# Recognition of Glutaredoxin 1 by an Antibody Fv

A tyrosine, set beside a proline between two cysteines, was the most distinctive residue of the site studied here on glutaredoxin 1 from *Rickettsia prowazekii*. Like any tyrosine, it combined a broad aromatic ring with a polar hydroxyl.

Target sequence: MNKSILHTIIIYTLASCPYCIKAKALLDKKNVIYEEIEVSNLTQEEKEKFIKKSGGKSTVPQIFIDNMHVGGCDDLFNLEKEGRLDKLLEHQPKN

Starting antibody Fv: VH: QVQLVQSGAEVKKPGASVKVSCKAFGYTFTDGFIHWVRQAPGQGLEWVGWIFPHTGKTNYAQKFQGRVTMTRDTSISTAYMELSRLRSDDTAVYYCARQDLDTMFFLIWGQGTMVTVSS VL: DIQMTQSPSSVSASVGDRVTIACRASESIEDMLNWYQQRPGKAPQLLIYAATNLESGVPSRFSGSGSGTDFTLTINSLQPEDFATYYCQQAHIYPFTFGGGTKLEIK

Binder residues are marked VH or VL and numbered sequentially along each chain, without an antibody numbering scheme. Unmarked residues, such as that tyrosine, Y19, belong to the target. All structures and binding effects came from computation rather than measurement.

## 1. VH T55Y

VH T55, in CDR-H2, rested against D28 in the starting design, which was the initial running best. Following VH T55Y, the target was predicted to be bound less well.

The tyrosine kept that contact and added hydrogen bonds to N31 and the D28 backbone. In CDR-H3, however, VH D102 lost its backbone hydrogen bond to K22, and VH M104 left Y19. These distant losses may have outweighed the local gain, and threonine was retained.

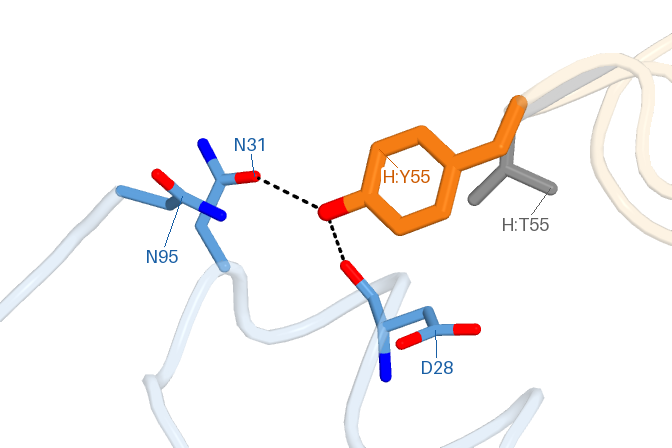
VH T55Y near D28 and N31, with the old side chain in gray, the new one in orange and target residues in blue. In every panel, a dashed line is a polar contact in that particular model; the description keeps to bonds found in a majority of the models.

## 2. VH D102S

VH D102, in CDR-H3, made a backbone hydrogen bond to K22 and lay against F77. The VH D102S variant was expected to bind more tightly than the running best, and replaced it.

Serine made the same contacts, so they did not explain the gain.

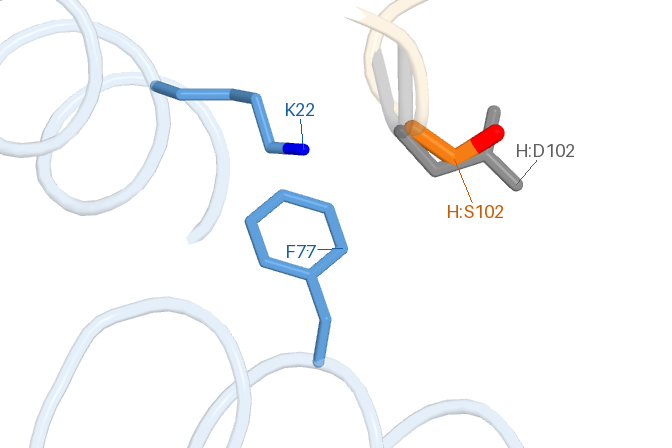
VH D102S with target residues K22 and F77.

## 3. VL I93M

VL I93, in CDR-L3, leaned on the target loop residue S16. Under VL I93M, the computed affinity hardly moved.

Methionine only grazed S16 and P18. Since this looser contact carried no clear cost, the side chain probably contributed little. Isoleucine stayed.

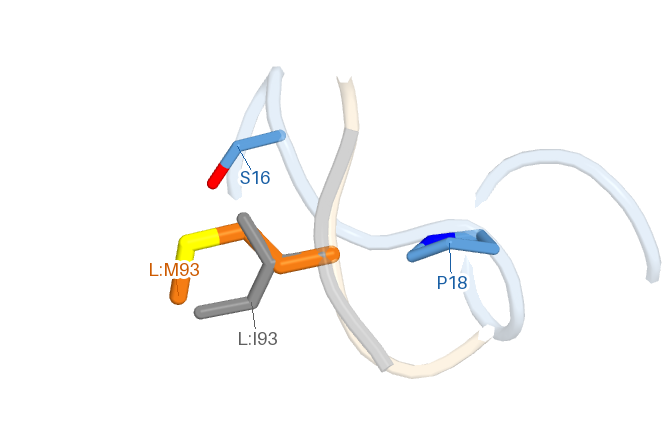
VL I93M with target residues S16 and P18.

## 4. VH M104L

VH M104, in CDR-H3, sat against P18, Y19 and K22. Following VH M104L, the target was predicted to be bound about as well as by the running best.

Leucine reached the same residues, suggesting that either aliphatic chain could cover this patch. Elsewhere, VH H54 gained a hydrogen bond to N31 and VH F52 lost contact with K29. The change was not adopted.

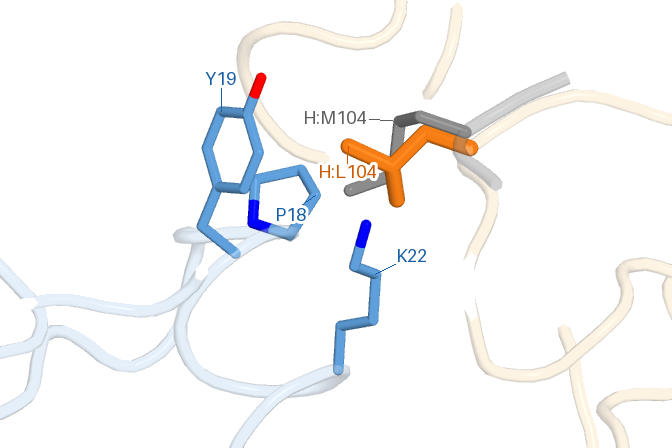
VH M104L with target residues P18, Y19 and K22.

## 5. VL M32I

VL M32, in CDR-L1, lay against Y19. The VL M32I variant was expected to bind less tightly than the running best and was set aside.

Isoleucine still met Y19, and hydrogen bonds appeared from VH T30 to K29 and from VH H54 to N31, but VH M104 lost contact with K22. The stiffer, β-branched chain may have disturbed the fit around Y19.

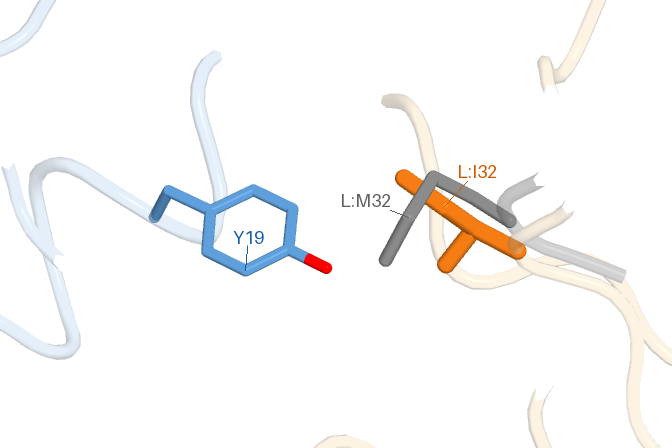
VL M32I beside target residue Y19.

## 6. VH K57T

VH K57, in CDR-H2, formed a salt bridge with D28. Under VH K57T, the modelled affinity moved downward.

Threonine, short and uncharged, made no lasting contact with the target. VH M104 also left Y19, although VH T30 gained a hydrogen bond to K29. Loss of the charge pair was the likeliest cause, and lysine was kept.

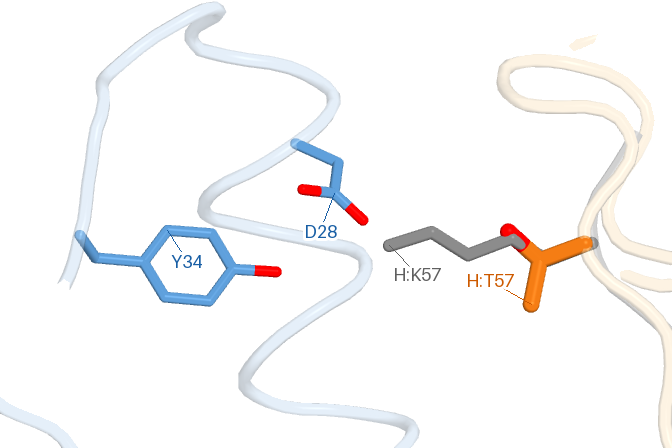
VH K57T with target residues D28 and Y34.

## 7. VL M32D

VL M32 offered Y19 only nonpolar contact. Following VL M32D, the target was predicted to be bound better than by the running best.

Aspartate stayed against Y19 and added a hydrogen bond to it. A carboxylate is a good acceptor for a phenolic hydroxyl, which plausibly gave it the advantage over both methionine and isoleucine. The running best now carried VH D102S and VL M32D.

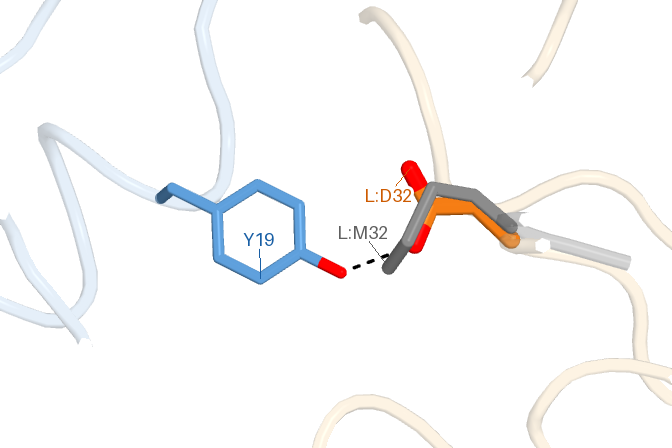
VL M32D beside target residue Y19.

## 8. VH S102D/M104L and VL I93M

VH S102 contacted K22 and F77, VH M104 covered P18, Y19 and K22, and VL I93 touched S16. The variant combining VH S102D/M104L with VL I93M was expected to bind about as well as the running best, which was retained.

Both VH positions kept their contacts, while VL M93 merely brushed S16 and P18. Restoring aspartate brought no evident penalty, although the accompanying changes could have masked one.

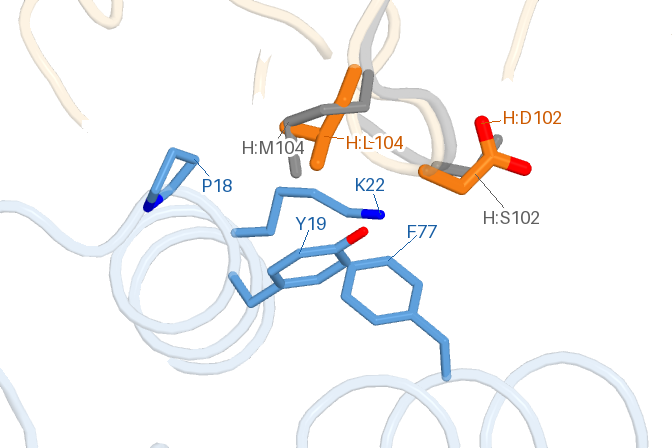
VH S102D/M104L with target residues P18, Y19, K22 and F77.

## 9. VH H54F/M104L and VL I93M

VH H54, in CDR-H2, lay across D28 and K29 and hydrogen-bonded to the D28 backbone. VH M104 met P18, Y19 and K22, and VL I93 met S16. Under VH H54F/M104L with VL I93M, the predicted affinity stayed roughly level.

All the packing survived, but phenylalanine could not make the hydrogen bond. That bond therefore seemed dispensable, at least in this combination. None of the changes was carried forward.

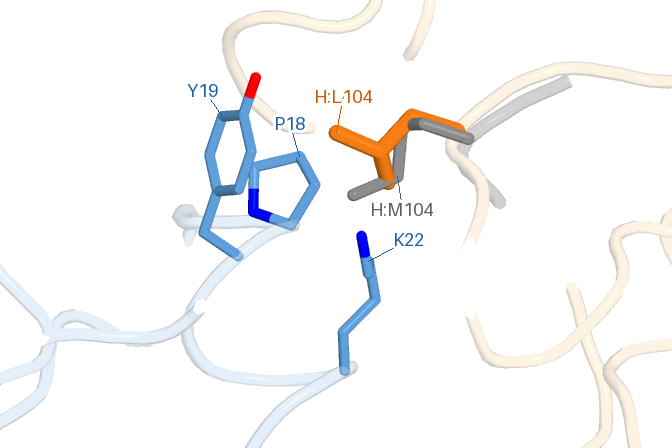
VH M104L, one change in this variant, with P18, Y19 and K22.

## 10. VH L101I and VL E30R/E55Q

VH L101, in CDR-H3, occupied a nonpolar patch formed by A25, L26 and F77. Neither VL E30 in CDR-L1 nor VL E55 in CDR-L2 touched the target consistently. Following VH L101I with VL E30R/E55Q, the target was predicted to be bound slightly better, and this variant became the running best.

VH I101 held A25 and L26 but not F77. VL R30 just reached Y19, and VL Q55 remained out of contact. The contacts offered no clear explanation, and the small gain could not be assigned to any one change.

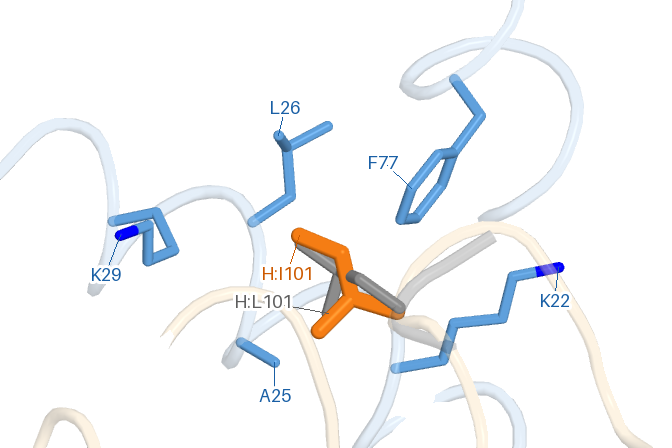
VH L101I with target residues K22, A25, L26, K29 and F77.

## 11. VH W50I/H54K and VL A91R

In CDR-H2, VH W50 covered I21 and VH H54 engaged D28 and K29, while VL A91 in CDR-L3 lightly touched P18 and Y19. The variant combining VH W50I/H54K with VL A91R was expected to bind far less tightly than the running best and was discarded.

No reliable arrangement of the complex emerged, so new contacts could not be read. Loss of a large ring, a lysine near K29 and a bulky arginine near P18 were all possible causes, none tested alone.

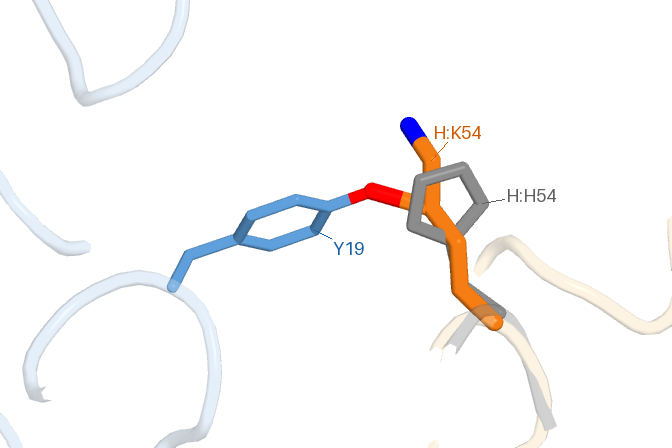
VH H54K with target residue Y19, the earlier binder superimposed on the variant's pose.

## 12. VH M104L

VH M104 still lay against P18, Y19 and K22 in the updated running best. Under VH M104L, the computed affinity was again essentially unchanged.

Leucine preserved those contacts, while VH T30 gained a backbone hydrogen bond to K29 and VH I101 reached F77. The additions evidently brought little net benefit, and methionine remained.

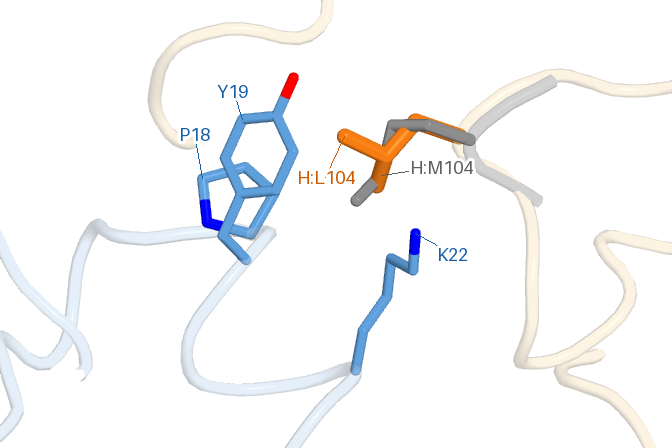
VH M104L beside P18, Y19 and K22 of the target.

## 13. VH S102D

VH S102 made a backbone hydrogen bond to K22 and rested on F77. Following VH S102D alone, the target was predicted to be bound about as well as by the running best.

Aspartate kept both interactions, as is reasonable when a hydrogen bond runs through the backbone. Serine was retained, but its earlier advantage apparently depended on the surrounding sequence.

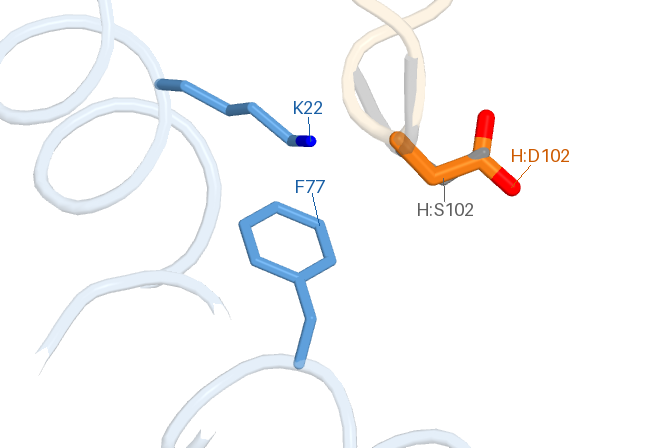
VH S102D with target residues K22 and F77.

## 14. VH T30D/T103Y and VL F96D

VH T30, in CDR-H1, was hydrogen-bonded to K29 in the running best. VH T103 in CDR-H3 skimmed K22, and VL F96 in CDR-L3 lay against P18. The variant combining VH T30D/T103Y with VL F96D was expected to bind less tightly and was not kept.

VH D30 only brushed K29, VH Y103 remained marginal at K22, VL D96 lost P18, and VH S102 left F77. Aromatic rings pair well with proline, so trading one for a carboxylate was a plausible cost, though its share could not be separated.

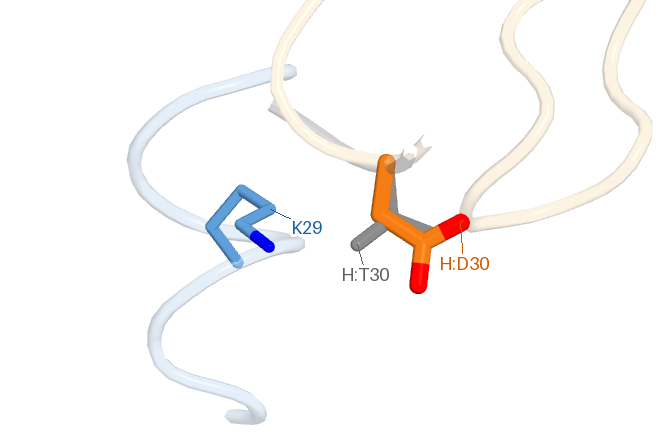
VH T30D beside target residue K29.

## 15. VH T30E/I101D/M104W

VH T30 bonded to K29, VH I101 covered A25 and L26, and VH M104 met P18, Y19 and K22. Under VH T30E/I101D/M104W, the predicted affinity dropped steeply, and the running best stood.

The binder could not be placed on the target with confidence. A charge facing a nonpolar patch, or an indole crowding the space that methionine and leucine had filled, might have been responsible, but no change was isolated.

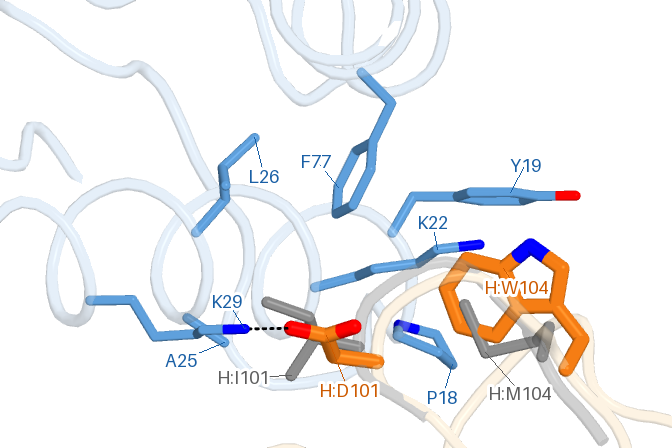
VH I101D/M104W with target residues including P18, Y19, K22, A25 and L26.

## 16. VL A91V

VL A91 made only glancing contact with P18 and Y19. Following VL A91V, the target was predicted to be bound about as well as by the running best.

Valine touched the same residues just as lightly. There seemed to be room for a slightly larger side chain but no reward for it, and alanine stayed.

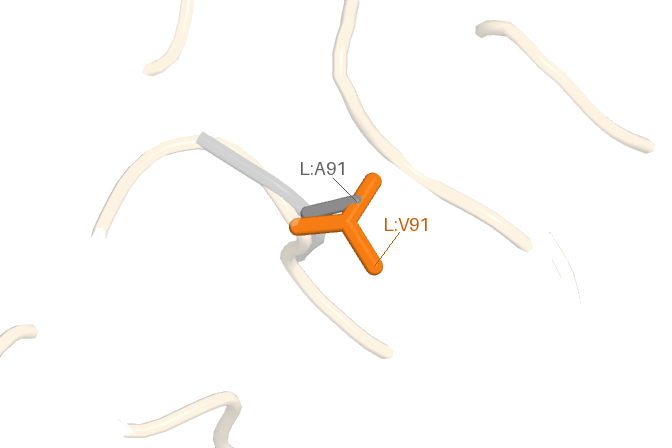
VL A91V, with no target residue near enough to be drawn.

## 17. VH H54Q

VH H54 rested on D28 and K29 and bonded to the D28 backbone. The VH H54Q variant was expected to bind about as tightly as the running best.

Glutamine kept the hydrogen bond but gave up the packing, and VH T30 and VH F52 lost their interactions with K29. Phenylalanine had made the opposite trade in variant 9, suggesting that neither role of the histidine was essential by itself. Histidine was retained.

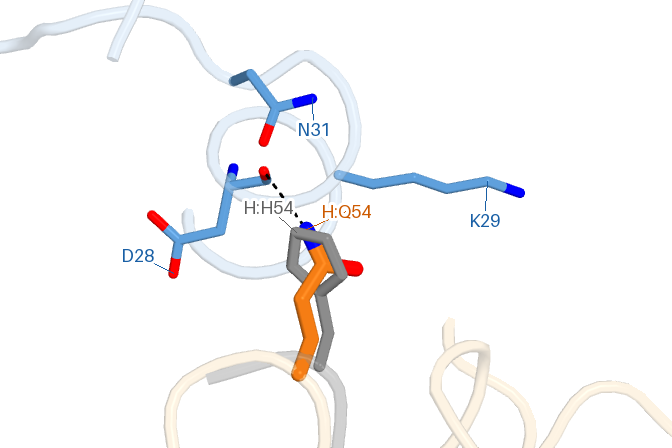
VH H54Q with target residues D28, K29 and N31.

## 18. VH W50F

VH W50 set its indole against I21. Under VH W50F, the modelled affinity did not move appreciably, and tryptophan was kept.

Phenylalanine also covered I21, so a smaller ring appeared sufficient. The salt bridge from VH K57 to D28 disappeared without a clear penalty, a caution that its loss may not fully explain variant 6.

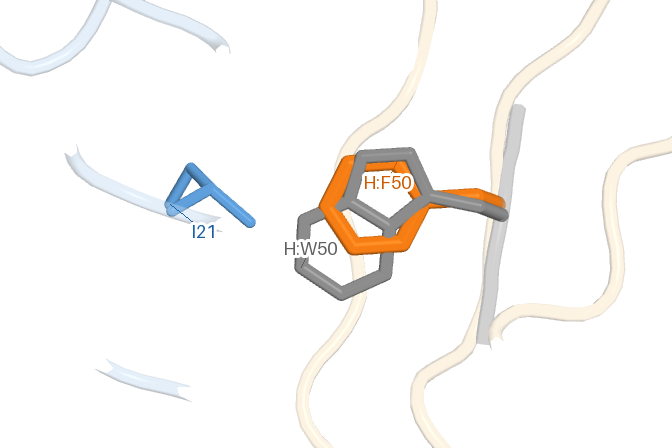
VH W50F beside target residue I21.

## The resulting design and the preferences of the site

The best design overall was variant 10, carrying VH L101I/D102S and VL E30R/M32D/E55Q. It was predicted to bind far better than the starting Fv, and its interface was modelled with confidence.

Final sequence: VH: QVQLVQSGAEVKKPGASVKVSCKAFGYTFTDGFIHWVRQAPGQGLEWVGWIFPHTGKTNYAQKFQGRVTMTRDTSISTAYMELSRLRSDDTAVYYCARQDISTMFFLIWGQGTMVTVSS VL: DIQMTQSPSSVSASVGDRVTIACRASESIRDDLNWYQQRPGKAPQLLIYAATNLQSGVPSRFSGSGSGTDFTLTINSLQPEDFATYYCQQAHIYPFTFGGGTKLEIK

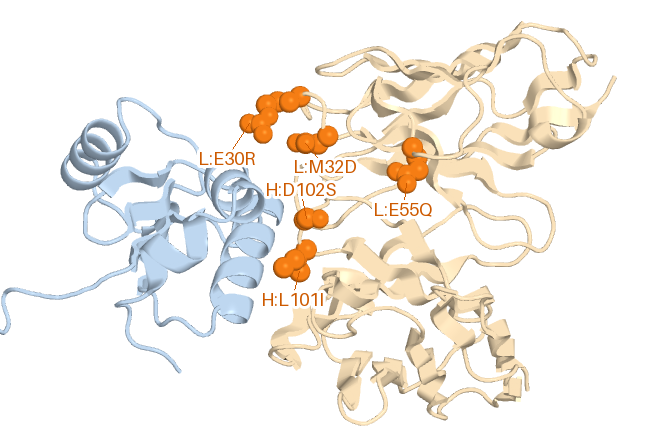
The whole final complex, with the target in pale blue, the binder in pale orange and side chains that differ from the start as orange spheres.

The predictions favored a nonpolar core over the target's helical surface. Aromatic VH F33, VH W50 and VH F52 covered I21 and A25, while VL Y94 and VL F96 met P18, the former also bonding backbone to backbone with S16. An aliphatic chain suited VH position 101 against A25 and L26, and methionine or leucine suited VH position 104.

Around this core, the predictions favored matched polar partners, most clearly VL D32 as a hydrogen-bond partner for Y19. VH K57 faced D28, and VH T30 and VH D31 faced K29. Serine at VH position 102 did at least as well as aspartate, while VH position 54 and VL position 93 tolerated some substitution.

The predictions disfavored tyrosine at VH position 55, threonine at VH position 57 and isoleucine at VL position 32, even though each brought new hydrogen bonds somewhere in the interface. They also disfavored every combination that placed a charge at the nonpolar VH position 101 or VL positions 91 and 96.